Side-chain changes in a minibinder against an Actinoplanes ABM domain-containing protein

The target was an ABM domain-containing protein from Actinoplanes, possibly a single domain of it, with this sequence: MAVFRILEATARPGAVARLSDLVVRQEQDIVARAPGIVFVQSLRSGDRVMAVSSWASVEDMQRYLDRPETGDFYRALPELLMGVPSVRTYEVISP

The starting design was a 64-residue minibinder: MSREELLRELKRRLEEARKNLPREYAEAKKRGPLAADGRMTAAEFKAFEEGYNARYVSLIKKLE

Folding the sequences together gives this model.
């Protein structure tokens, strides 16, 4: 089953550039090269950053989520964010 | 807030976070990646909480 996973987060005051860089590096270095990846895009609106990824299967997405490098990414977030990220998985429903 | 009051508050927040961690981790394991509630999976949550706690430890050391 193909899925989208969307992370959305609000940067701490003065941290949006660093948060954006962290998210873009994760996308380019890790996510875009992960087995089963279909689509990636990083987005920003003011102090809010959104990371979008699409996966050929939930299993491929879960393997990415379990990688040590993904753990490193999440460990770096608390110093950059107001609160916790929202992370949601969506089924593709378009024909 | 005085330095002493800030230090006490940071230590209290760290203790509270560590105390709640086992329950929050168990809840995260149940949710799985398809949950619609906007919460992290167990792996994401564990790594995030490690970073959160490390930040508080660092701040506490700077004030002591």

The site spanned the target's helical residues between V58 and E79, strand residues V3, R5 and S86 to E91, and loop residues including R12, V84 and P85. The binder met it with a loop and its second helix. All structures and binding outcomes here were computed, and none was measured. Each variant was made from the current lead, initially the starting design.

L34V, in the binder's loop, seemed to hurt predicted binding and was dropped. Leucine had rested against target T89, and the variant could not be placed reliably. Valine may have been too short to fill that space.

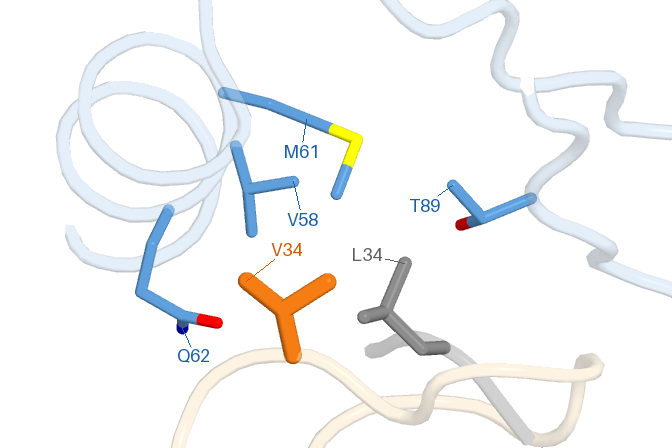
L34V laid onto the earlier pose near target V58, M61, Q62 and T89, with the old side chain gray, the new one orange and target residues blue. Each close-up shows one of several predicted models, with close polar atoms joined by dashes; the text goes by what most predictions agree on, which may be fewer bonds.

For T41E/R55D, the model suggested much poorer recognition of the target, and the lead stood. Binder loop residue T41 had grazed target R5 and L65, while R55, in the second helix, had touched target E79 near the like-charged R12. No reliable pose emerged to separate the two effects.

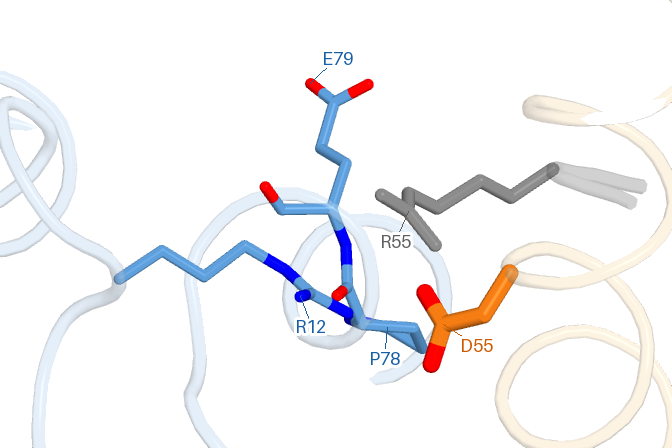
R55D laid onto the earlier pose near target R12, P78 and E79.

With A47N, in the second helix, the current lead was outperformed as a predicted binder, and the change was kept. Asparagine retained alanine's contact with target G71 and added a hydrogen bond to target R75, a plausible source of the gain. Binder P33 and E44 also picked up contacts with target V58 and V87, respectively.

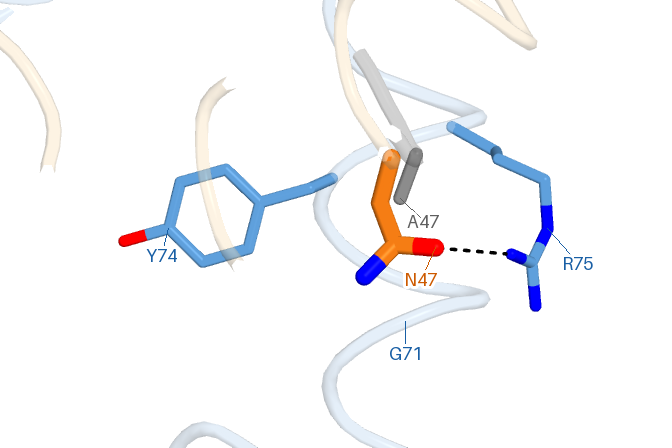
A47N with target G71, Y74 and R75.

R55W appeared to help modelled binding and was carried forward. Arginine had touched target P78 and E79 but held its positive charge near target R12. Tryptophan lay against all three, probably replacing repulsion with a broad, neutral contact surface.

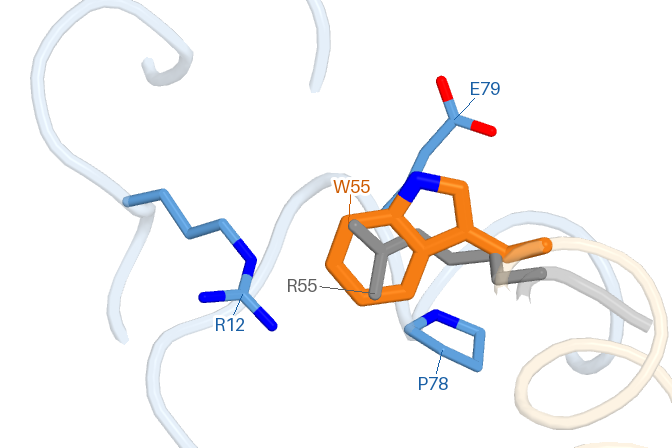
R55W with target R12, P78 and E79.

E44Q/N47H, both in the second helix, was predicted to hinder recognition severely and was set aside. Histidine kept the contacts of binder N47. Glutamine still touched target Y74 and bonded to the L65 backbone, but lost the salt bridge to R5 and the hydrogen bond to Y74. That made position 44 the likelier cause, though it was not isolated.

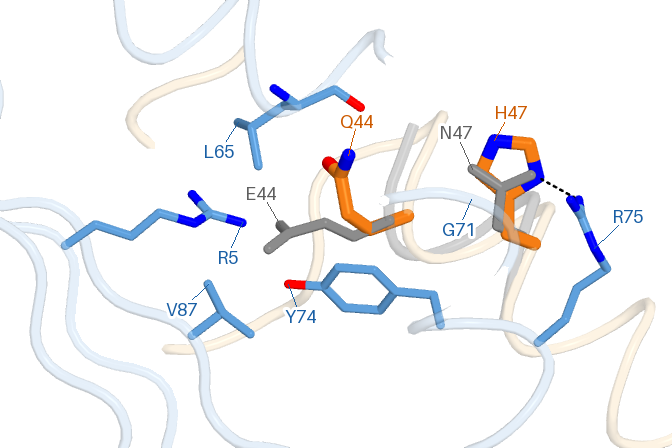
E44Q/N47H with target R5, L65, G71, Y74, R75 and V87.

Against N47E, the current lead remained by far the better predicted binder. Glutamate still touched target G71 and formed a salt bridge with R75 in place of asparagine's hydrogen bond. These contacts did not explain the loss, although binder E50 already paired with that arginine and a second acid may have crowded it.

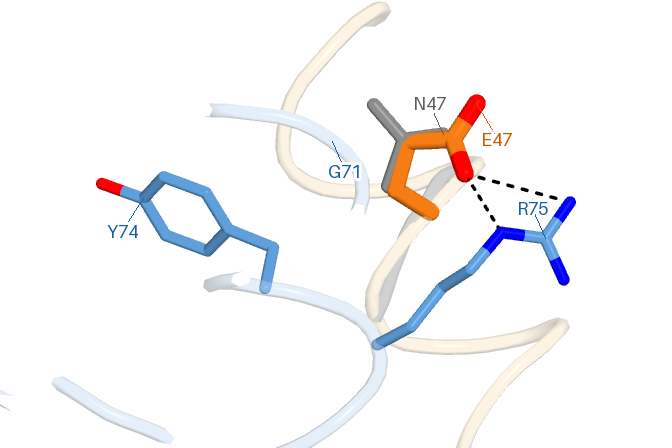
N47E with target G71, Y74 and R75.

E44D looked very harmful to computed binding and was discarded. Aspartate kept the bonds to target R5 and Y74 but no longer reached L65. Binder N47 traded its bond to target R75 for one to the L65 backbone, and binder M40 lost touch with target Y74. The shorter acid apparently held its partners at the cost of rearranging its neighbors.

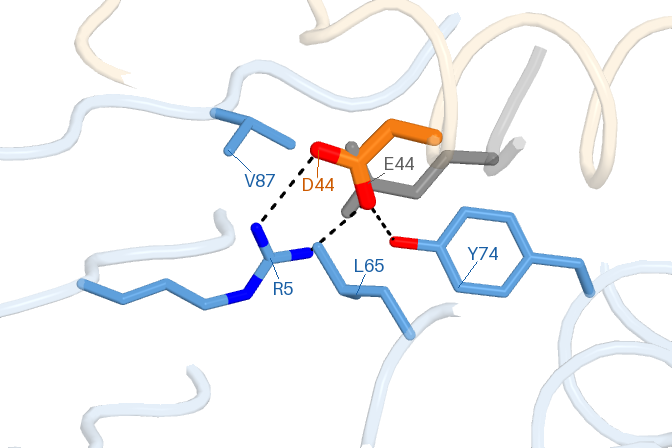
E44D with target R5, L65, Y74 and V87.

For A36I/E44G/F48K/E50F, the model indicated far weaker recognition, with no dependable pose, and the lead was retained. The changes removed the acids paired with target R5 and R75, and put a charge where binder F48 had nestled among target L77, P78, V84 and P85. Any of these could have been costly. Binder A36 had bonded to target R88 through its backbone.

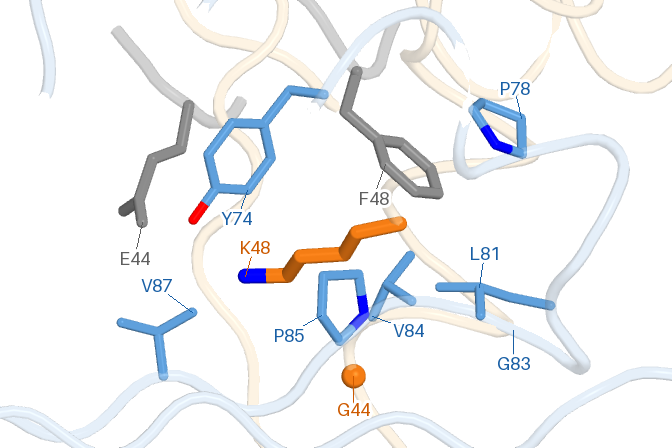
F48K and E44G laid onto the earlier pose near target Y74, P78, V84, P85 and V87.

T41W left the current lead as the better modelled binder. Threonine had only brushed target L65, whereas tryptophan spread across Q62, L65 and D66. The added contact offered no explanation for the decline.

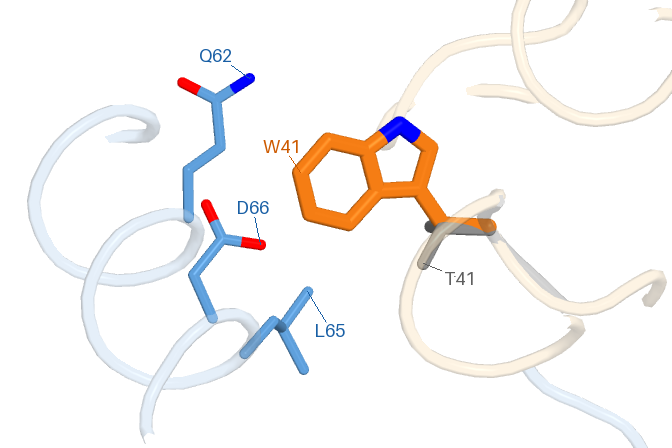
T41W with target Q62, L65 and D66.

N47F seemed to weaken predicted binding and was not kept. The ring touched target G71 and R75 but could not supply asparagine's hydrogen bond. Together with alanine and glutamate, it suggested that a neutral polar side chain suited this position.

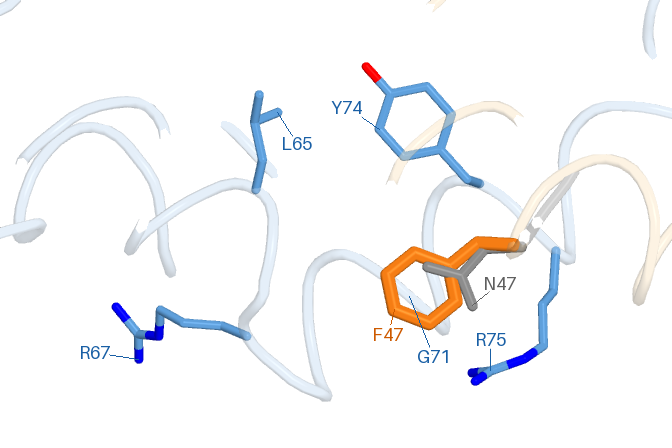
N47F with target L65, R67, G71, Y74 and R75.

A36S/Y52Q enhanced recognition in the model and became the current lead. Binder loop position 36 kept its backbone hydrogen bond to target R88, and helix position 52 stayed against target P78. The unchanged contacts left the gain unexplained.

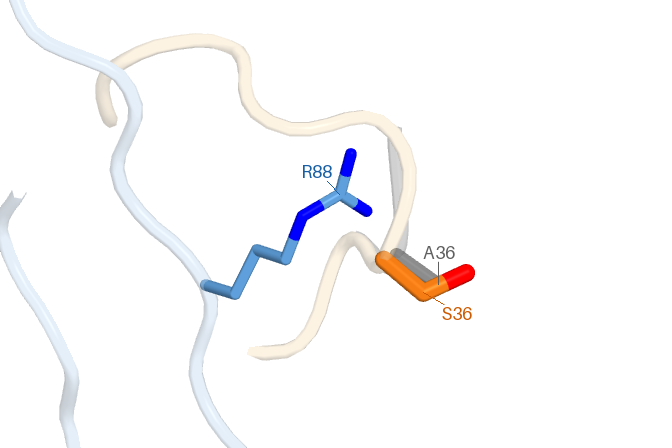
A36S with target R88.

Compared with L6E/S36E/N47A/K62E, the current lead was expected to bind far better, and it stayed. Binder positions 6 and 62 had no lasting target contact, and position 36 kept its backbone bond. Alanine at 47 gave up the bond to target R75, and binder E44 lost contact with target V87. Charging L6 might also have disturbed the binder's own fold, but no single cause was isolated.

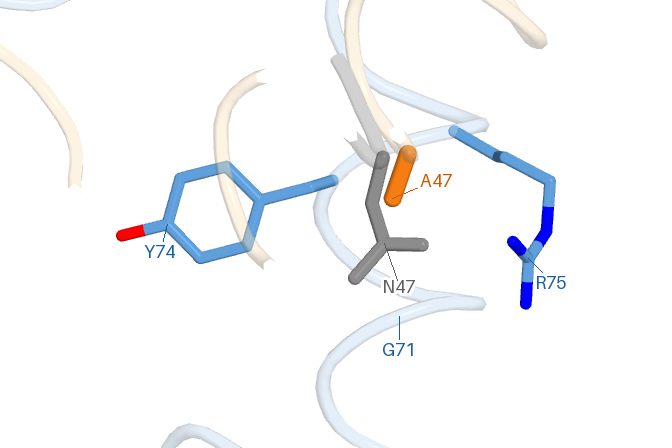
N47A with target G71, Y74 and R75.

A35T, in the loop, seemed not to matter for predicted binding and was left out. Alanine had skimmed target V87, R88 and T89. Threonine made a main-chain hydrogen bond with T89, to no evident benefit.

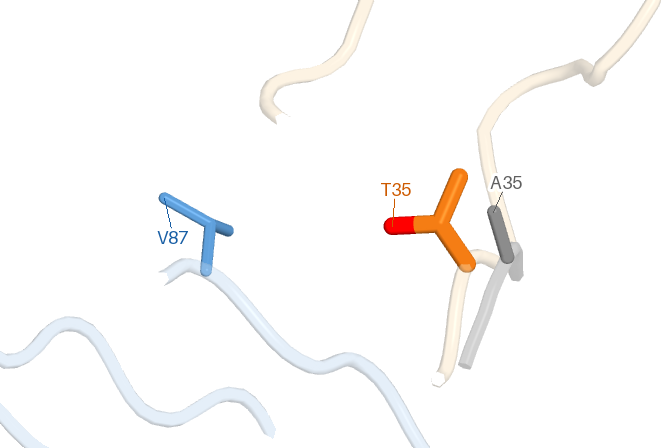
A35T with target V87.

The model suggested that A17S/K30R/L34M/A43S improved recognition, and all four changes were adopted. Binder M34 kept leucine's contact with target T89, left M1, and reached V3, Y90 and E91. In the second helix, S43 hydrogen-bonded to target D66 and the L65 backbone, which alanine had hardly touched. Positions 17 and 30, in the first helix, made no persistent target contact, so the other two were likelier contributors, though neither was tested alone.

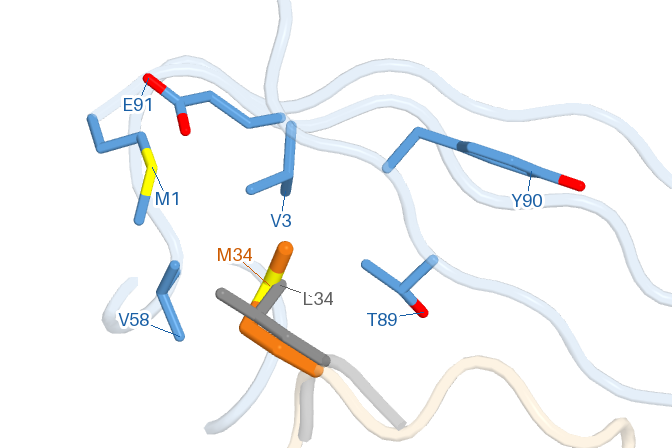
L34M with target M1, V3, V58, T89, Y90 and E91.

After G38E/F48L, the current lead was still much the stronger predicted binder. Glutamate formed a salt bridge with target R88, but glycine's main-chain bond to V87 disappeared. Leucine missed target V84, which phenylalanine had reached. The pose shifted, and binder M34 and M40 lost contacts too. Either the loop needed glycine to pair with the strand, or the nonpolar patch needed the larger ring, or perhaps both.

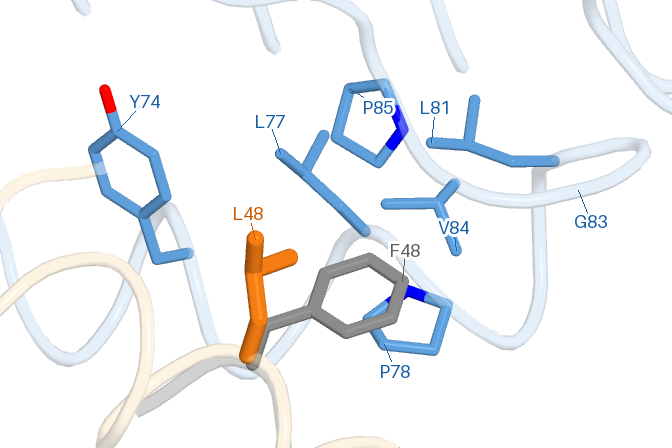
F48L with target residues including L77, P78, V84 and P85.

M34I appeared neutral for computed binding, so methionine stayed. Isoleucine touched the same target residues plus M1 and V58, and binder A35 gained a main-chain bond to target T89. Since isoleucine branches as valine does, the earlier loss with valine more likely reflected size than branching.

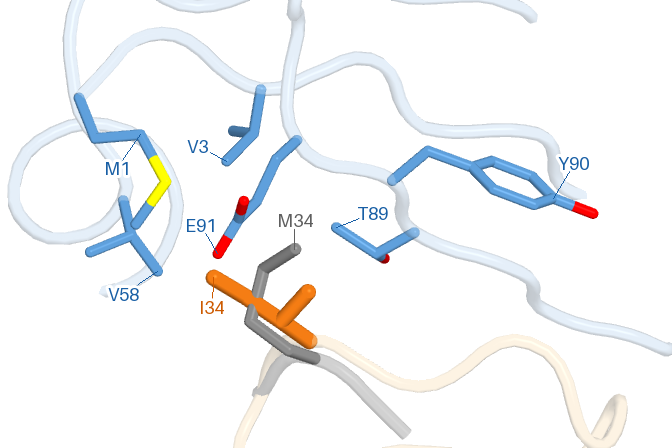
M34I with target M1, V3, V58, T89, Y90 and E91.

G51Q, in the second helix, greatly hindered modelled recognition and was rejected. Glycine had made only glancing contact with target R75 and P78. Glutamine pressed against R75, and binder E50 lost its salt bridge to that arginine. This disruption probably outweighed a backbone bond gained between binder P33 and target T89.

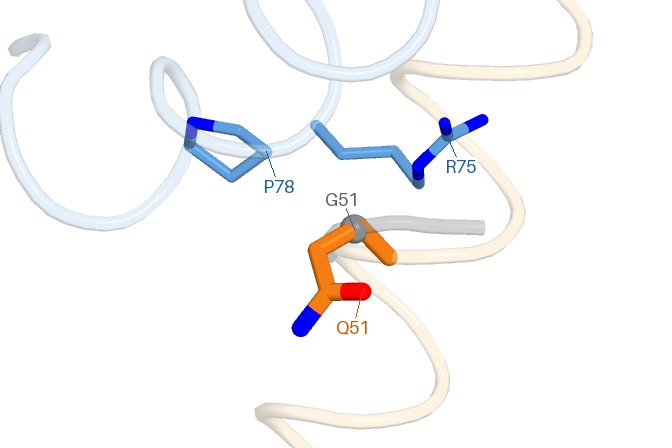
G51Q with target R75 and P78.

E44Y/Q52Y left the current lead far ahead as a predicted binder. The variant had no trustworthy pose. Tyrosine at 44 could not replace the salt bridge to target R5, and tyrosine at 52, beside target P78, undid part of an earlier favorable pair. Both may have contributed.

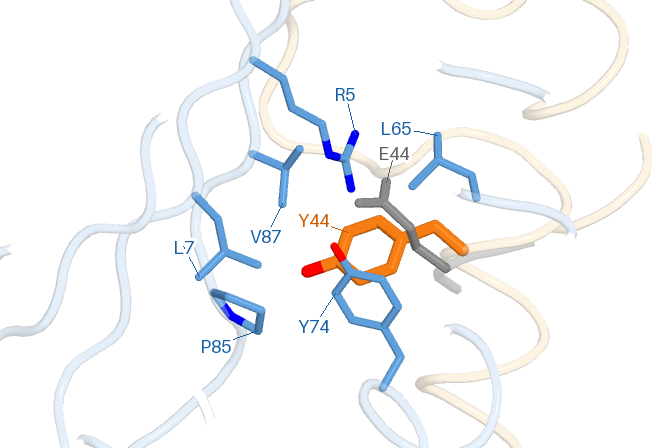
E44Y with target R5, L7, L65, Y74, P85 and V87.

S36A seemed to make no difference to predicted binding, and serine was retained. In this lead serine only grazed target R88, while alanine restored the backbone bond. The tie suggested that Y52Q had supplied the gain in A36S/Y52Q, although the background had since changed.

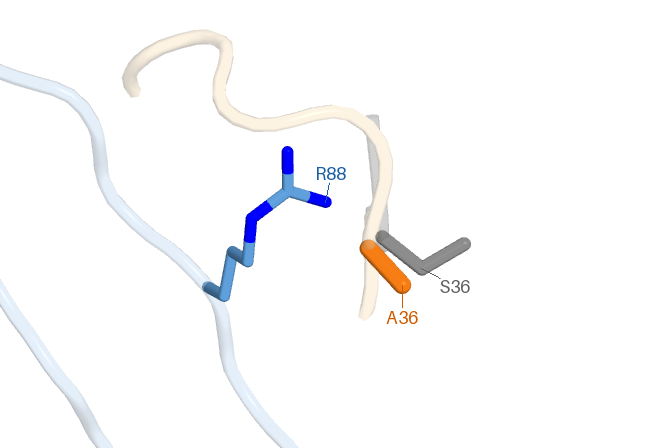
S36A with target R88.

The best design overall was the lead established by A17S/K30R/L34M/A43S, which also carried A36S/A47N/Y52Q/R55W. It was predicted to bind far better than the start, with a confidently modelled interface. Its sequence was: MSREELLRELKRRLEESRKNLPREYAEAKRRGPMASDGRMTASEFKNFEEGQNAWYVSLIKKLE

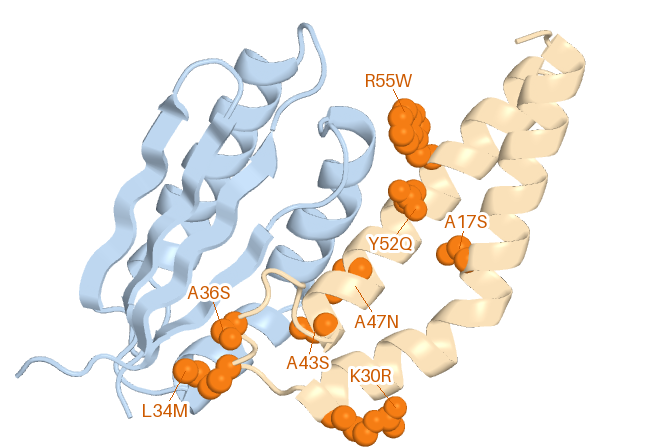
The final complex, with the target pale blue, the binder pale orange and side chains that differ from the start as orange spheres.

The predictions favored a binder helix anchored by glutamate at 44, with the charge and reach to engage target R5, Y74 and L65 together. They preferred neutral, polar asparagine at 47 beside target R75, and tryptophan at 55 across target R12, P78 and E79. Less direct evidence supported phenylalanine at 48 on the nonpolar patch, glutamate at 50 paired with target R75, serine at 43 and glutamine at 52. In the binder's loop, they favored methionine or isoleucine at 34 and, tentatively, glycine at 38 for backbone pairing with target V87.

On the binder, the predictions argued against shortening or replacing E44, an acid or phenylalanine at 47, valine at 34, tryptophan at 41 and glutamine in place of G51. New salt bridges and extra contacts tended not to pay when they displaced interactions already in place.